The target was a putative antibiotic biosynthesis monooxygenase from bacteria.

Target sequence: MPDDSEPMSGYNGGYVDTKILVTLNMIVRPERRSDLLGAMRGILEPSRVERGCLSYRLYQEVQDENAFVLLEEWKTQKDLESHIRTDNQRQLLAIMDLLSEQYEVKFNTVSHTSGMELIENVLKRVGPR

Starting binder: SNEERIKEAVRKLREKRAENPNKPRKVMIYDDLARKLAEHLAEGRFDPGDDNLQGFLPLASIAIAQ

The two are predicted to dock like this:
Amino acid sequence: MPDDSEPMSGYNGGYVDTKILVTLNMIVRPERRSDLLGAMRGILEPSRVERGCLSYRLYQEVQDENAFVLLEEWKTQKDLESHIRTDNQRQLLAIMDLLSEQYEVKFNTVSHTSGMELIENVLKRVGPR
Amino acid sequence: SNEERIKEAVRKLREKRAENPNKPRKVMIYDDLARKLAEHLAEGRFDPGDDNLQGFLPLASIAIAQ
């Protein structure tokens, strides 16, 4: 009988690669906003076609045109690490350092993802009186 | 010419790199920008409409000014 502590055959040990969600928040100097947009145009599409890239999108805050979020999703930690070694990532680091007044990057290991069913289930429950 | 602008940017970036040996983040940026612009020189790609060149030259100018 297979040992429950042993990895499953065909699943690389019964262990599932965990998705990584990356958020990069940037506040850009107003005089550098067009430089940011110009430089980012060269790295968005090349990054989106990299192995394991599920999403790579730059967003601008509706109420602050100098506030940006780059949202990345990587299928596995290994795919993210490969991306970090690319020329595209090196250019992003230059953009962050040269154009931003502030930035913050976070790497989030996703343990679970829900969809609309989370909202629907909450709405079906009877609230407290 | 754009070729001359790129050559000058590469030269200045390498000079800035040499002036800042104890600032690893700046060294990385100067080296990376210089390398990318040098690749344009090696490939003979000086078109001002090139998307990469339009991104790299302004970044190089900003880096040199700092």

Nothing here was measured: all structures and effects on binding were computed predictions.

## Mutant 1: I62L

I62, in the binder's third helix, rested against target R32, D35 and L99. With I62L, the binder ended up with weaker predicted binding, and the starting design remained the incumbent. The mutant could not be placed reliably on the target, so its contacts were unknown. Since the two side chains are the same size, the position of the branch may have mattered.

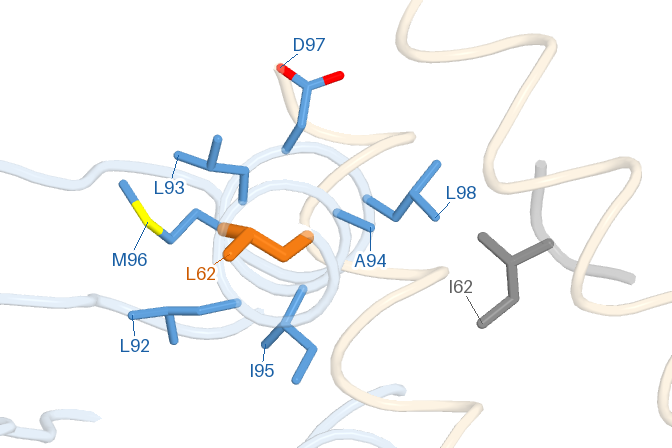
I62L laid onto the incumbent's pose, with the old side chain in gray, the new one in orange and target residues L92 through L98 in blue. Each close-up shows one of several predicted models, with close polar atoms joined by dashes; only those that persist from model to model count as bonds in the text.

## Mutant 2: P58I

P58, also in the binder's third helix, only grazed target D35. P58I was predicted to make the design bind far better, and this mutant became the incumbent.

I58 lay against target D35 and G38. Elsewhere, binder K26 and K36 formed salt bridges with target D97 and D87, respectively, and binder D51 reached target R41. Binder M28 left target L93, and binder D32 moved away from the like charge of target D87. Glycine leaves room on a helix surface, and isoleucine probably filled that space at G38. Removing proline may also have steadied the binder's helix.

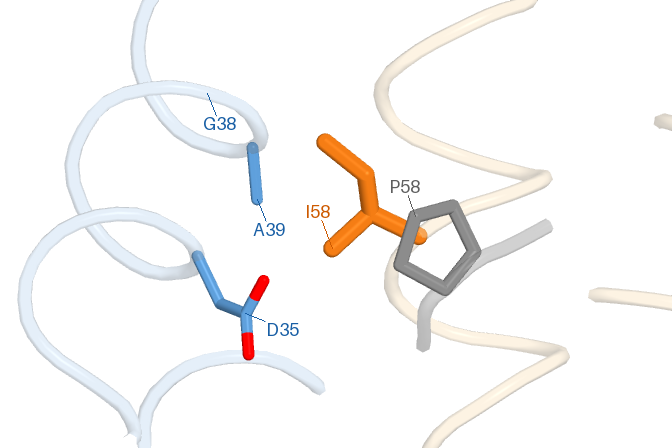
P58I beside target D35, G38 and A39.

## Mutant 3: F56L

The ring of F56, in the binder's third helix, leaned on target Q91. Taken on its own, F56L appeared to favor binding in the prediction, and it was carried forward with P58I.

L56 only brushed Q91, and the salt bridge from binder K26 to target D97 disappeared. These contacts did not explain the gain, though a smaller side chain may have been easier to accommodate.

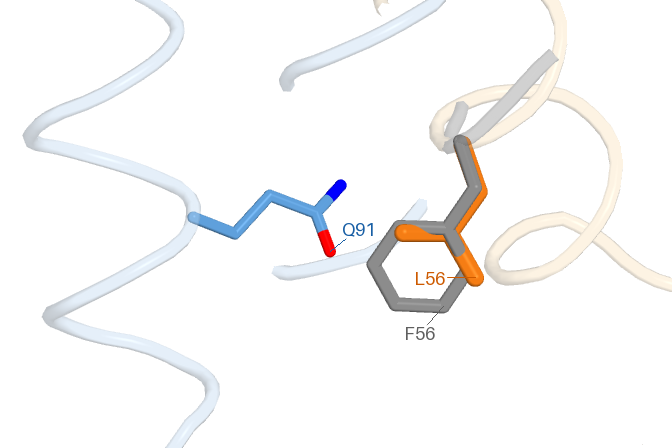
F56L beside target Q91.

## Mutant 4: L59V

Binder L59 sat among target A39, Q91, I95, L98 and L99, a largely hydrophobic patch. Against the target, L59V was predicted to perform worse than the incumbent and was dropped.

V59 made only glancing contact with target A39, A94, I95 and L98. Binder N52 gained a hydrogen bond to the backbone of target G42, and binder L56 settled against Q91, but these apparently could not compensate for a side chain too short to fill the patch.

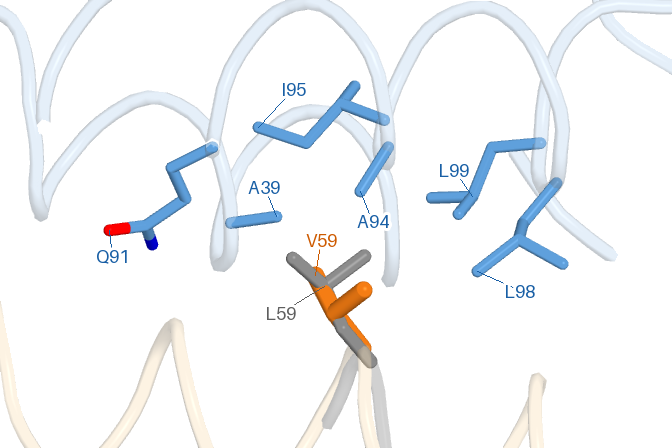
L59V among target A39, Q91, A94, I95, L98 and L99.

## Mutant 5: D51L

D51, early in the binder's third helix, lay against target R41. Binding was computed for D51L, which hurt it severely, so aspartate stayed.

No dependable pose emerged. An acidic group plausibly suited the neighboring arginine even without a salt bridge, and aspartate can also stabilize the start of a helix. Leucine offers neither benefit.

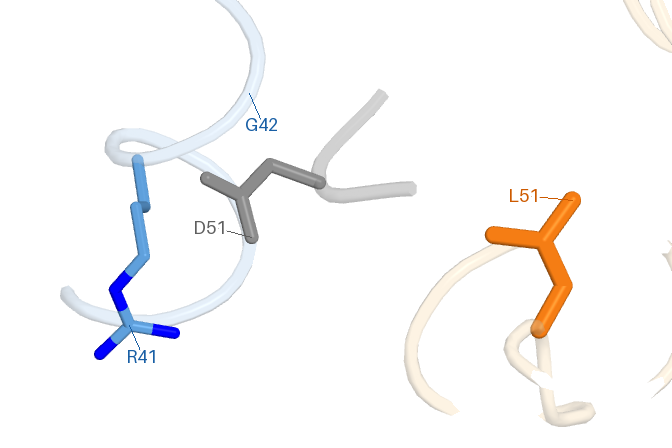
D51L laid onto the incumbent's pose, near target R41 and G42.

## Mutant 6: A63Y

A63, late in the binder's third helix, touched target L98. When A63Y was introduced into the incumbent, predicted binding was greatly weakened, and the mutation was discarded.

Y63 still contacted L98, but binder Q66 lost its hydrogen bond to that residue's backbone. The large ring may have kept this end of the binder from sitting as close as a methyl group allowed.

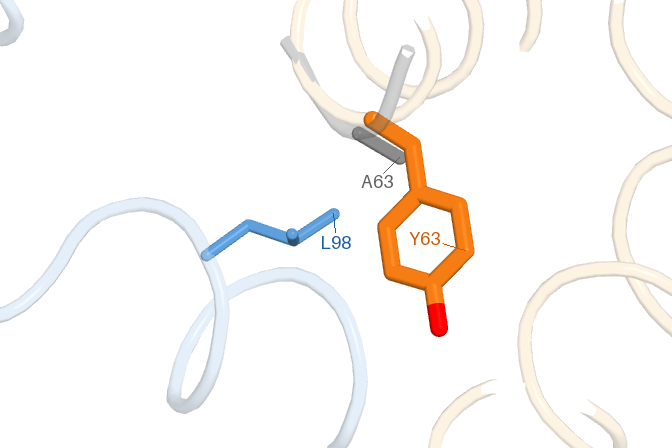
A63Y beside target L98.

## Mutant 7: L59F

L59F put an aromatic ring where the binder's leucine met target A39, Q91, I95, L98 and L99. The binder ended up with far worse predicted binding, and L59 was retained.

The mutant's placement was too uncertain to assign contacts. Together with L59V, this suggested a patch selective for shape, with valine too short and phenylalanine too bulky or rigid.

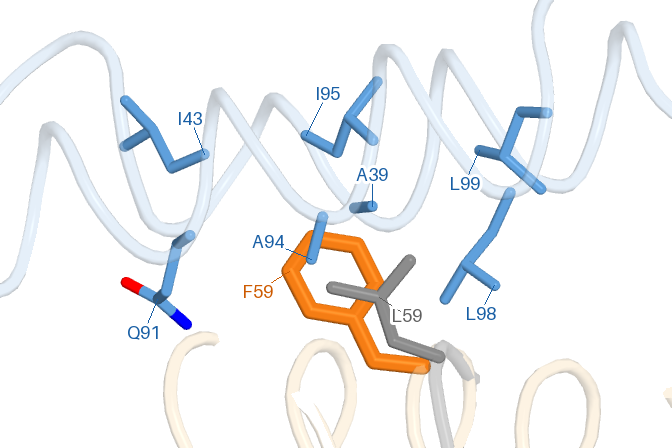
L59F among target A39, I43, Q91, A94, I95, L98 and L99.

## Mutant 8: M28L

In the incumbent, M28 of the binder's second helix rested on target R90. M28L made the design bind less well in the prediction and was not kept.

L28 had no consistent contact with the target. Binder K36 traded its salt bridge with target D87 for a backbone hydrogen bond, and binder D32 drew near that same acid, although binder K26 regained its bridge to target D97. Methionine's longer, flexible chain may have helped position this helix.

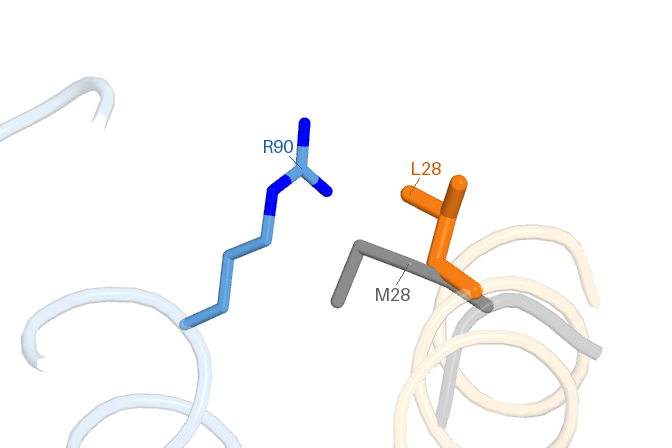
M28L beside target R90.

## Mutant 9: I58V

Binder I58 covered target D35 and G38, and I58V shortened it by one carbon. In isolation, this mutation appeared to disfavor modelled binding, so the incumbent stood.

V58 kept D35 but no longer reached G38, supporting the idea that isoleucine's extra carbon filled the space over the glycine.

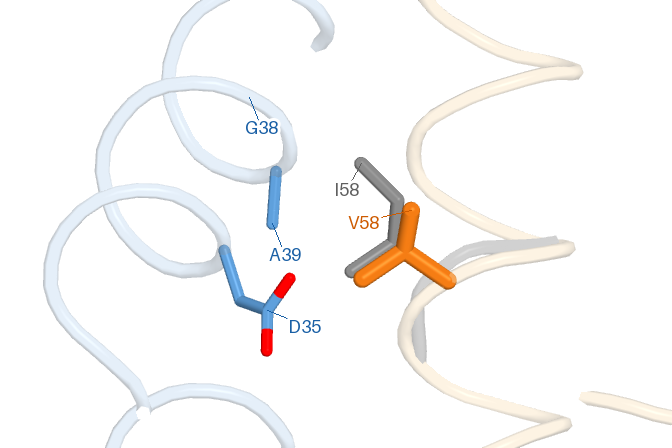
I58V beside target D35, G38 and A39.

## Mutant 10: I58Y

I58Y replaced the same binder isoleucine, over target D35 and G38, with a phenolic ring. This mutant was predicted to perform far worse than the incumbent and was set aside.

It yielded no trustworthy bound arrangement. The space over G38 was probably too shallow to accept tyrosine without pushing the helices apart.

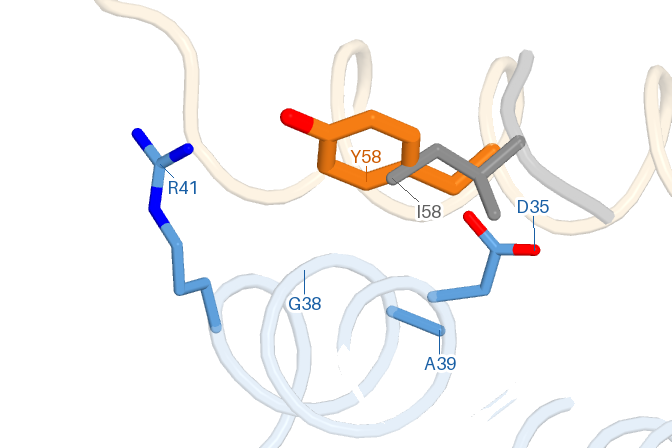
I58Y near target D35, G38, A39 and R41.

## Mutant 11: K36M

K36, in the binder's second helix, lay against target D87 and formed a salt bridge with it. Binding was modelled for K36M, which helped, and the mutation joined P58I+F56L in the incumbent.

M36 contacted both target D87 and Q91. Binder L56 took over from L59 against Q91, binder N52 gained a hydrogen bond to the backbone of target G42, and binder M28 left target R90. Exposed salt bridges often contribute little because water competes for both charges, so an uncharged chain that fitted closely may have been worth more.

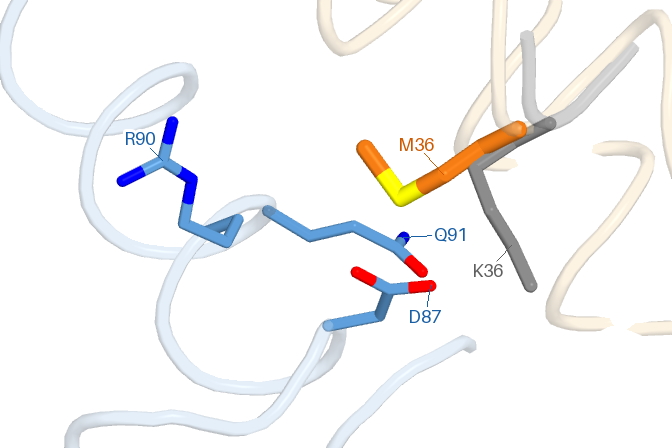
K36M near target D87, R90 and Q91.

## Mutant 12: I58M

The binder's branched I58 was in contact with target D35 and G38. When I58M was introduced into the incumbent, computed binding was weakened, and isoleucine stayed.

M58 touched target D35 and A39 but missed G38. Like proline and valine, it left the glycine uncovered, which suggested that where the side chain lay mattered more than its length.

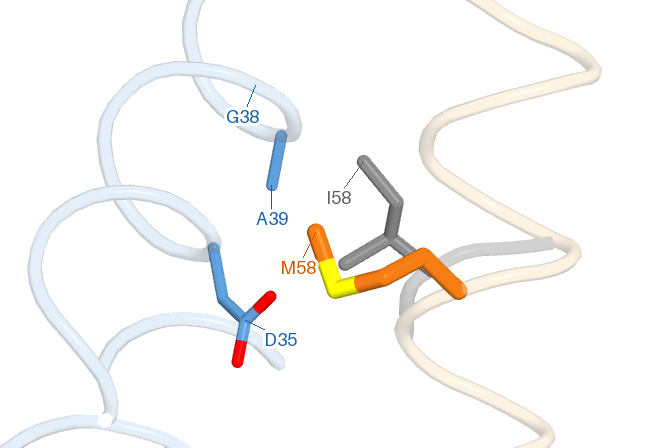
I58M beside target D35, G38 and A39.

## Mutant 13: R25K

R25, in the binder's second helix, pressed against target D97 and formed a salt bridge with it. Taken alone, R25K appeared neutral for predicted binding, and the incumbent kept arginine.

K25 preserved both interactions, so a positive charge on a long side chain seemed sufficient here.

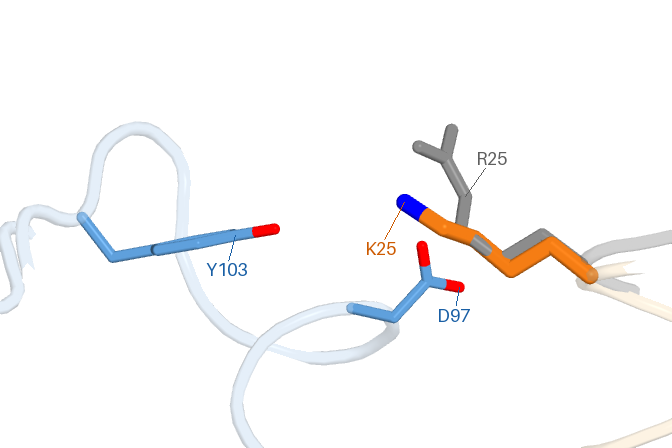
R25K near target D97 and Y103.

## Mutant 14: M36R

Binder M36 lay across target D87 and Q91, and M36R returned a positive charge to that position. Against the target, the mutant was predicted to fare worse than the incumbent, so methionine remained.

R36 kept both contacts and added a salt bridge with D87, plus hydrogen bonds to the D87 backbone and to Q91. Binder K26 also paired with target D97. However, binder D32 lost its salt bridge with target R90 and approached the negative D87, while binder N52 lost its hydrogen bonds. The disturbed charge pairing, or the cost of stripping water from arginine, may have outweighed the new bonds.

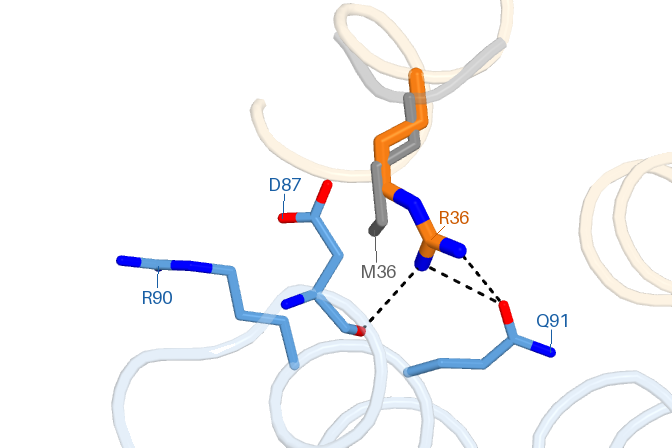
M36R near target D87, R90 and Q91.

## Mutant 15: E39D

E39, in the binder's second helix, sat close to another acid, target D87. With E39D, the binder was predicted to bind about as well as before, and the incumbent was unchanged.

D39 remained near D87, while binder L59 regained contact with target Q91. Shortening the side chain preserved its charge, so any repulsion probably persisted.

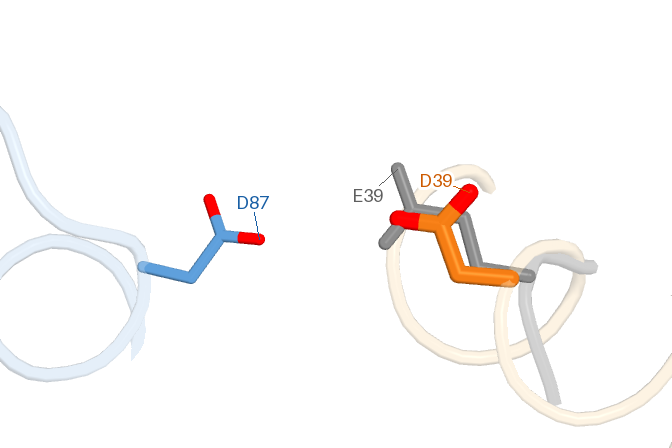
E39D beside target D87.

## Mutant 16: N52Q

N52, in the binder's third helix, formed hydrogen bonds with target Q91 and the backbone of target G42. N52Q made essentially no difference to predicted binding and was not adopted.

Q52 only skimmed target G42, N88 and Q91. Binder L59 replaced M36 against Q91, and binder K26 gained a salt bridge with target D97. Either the asparagine's hydrogen bonds contributed little, or the new contacts offset their loss.

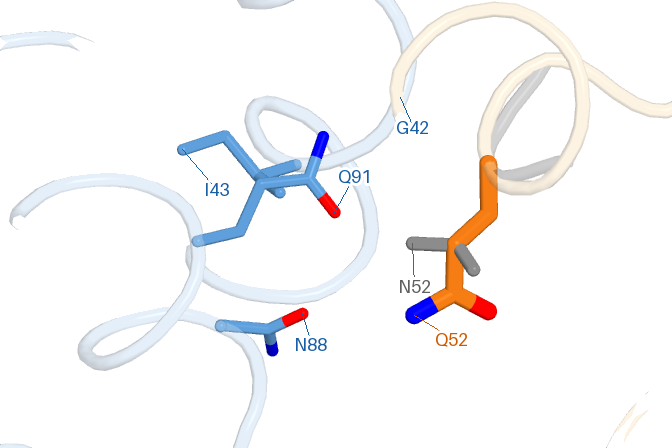
N52Q near target G42, I43, N88 and Q91.

## What the predictions favored

The best design carried F56L+P58I+K36M. It had a confidently modelled interface and was predicted to bind far better than the starting binder.

Final binder: SNEERIKEAVRKLREKRAENPNKPRKVMIYDDLARMLAEHLAEGRFDPGDDNLQGLLILASIAIAQ

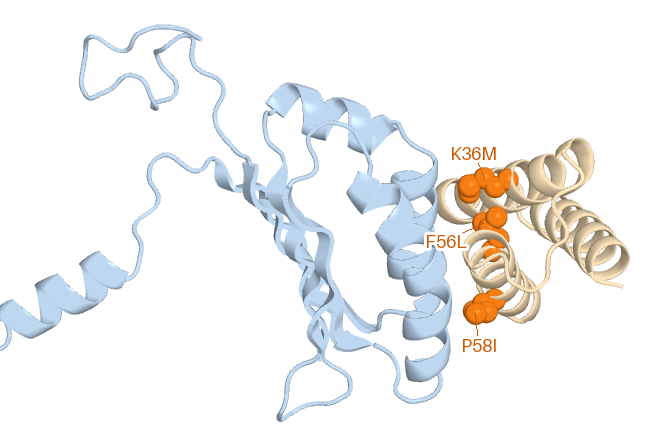
The final complex, with the target in pale blue, the binder in pale orange and the side chains that differ from the start as orange spheres.

The predictions favored closely fitted aliphatic side chains along the binder's third helix: isoleucine at 58 over target D35 and G38, and leucine at 59 against target A39, I95, L98 and L99. Around these, they preferred leucine to phenylalanine at binder position 56, isoleucine to leucine at 62, alanine to tyrosine at 63, and aspartate to leucine at 51, beside target R41.

On the binder's second helix, they favored methionine over leucine at 28, and over lysine or arginine at 36, facing target D87 and Q91. Either arginine or lysine served at 25, opposite target D97. Binder D32 and R35 formed salt bridges with target R90 and D87, respectively, though neither was varied, and binder positions 39 and 52 tolerated conservative changes.

The changes to avoid, by these predictions, were aromatic rings at binder positions 58, 59 and 63, leucine at 51 and, less severely, side chains that fell short of the target's G38 or its hydrophobic patch.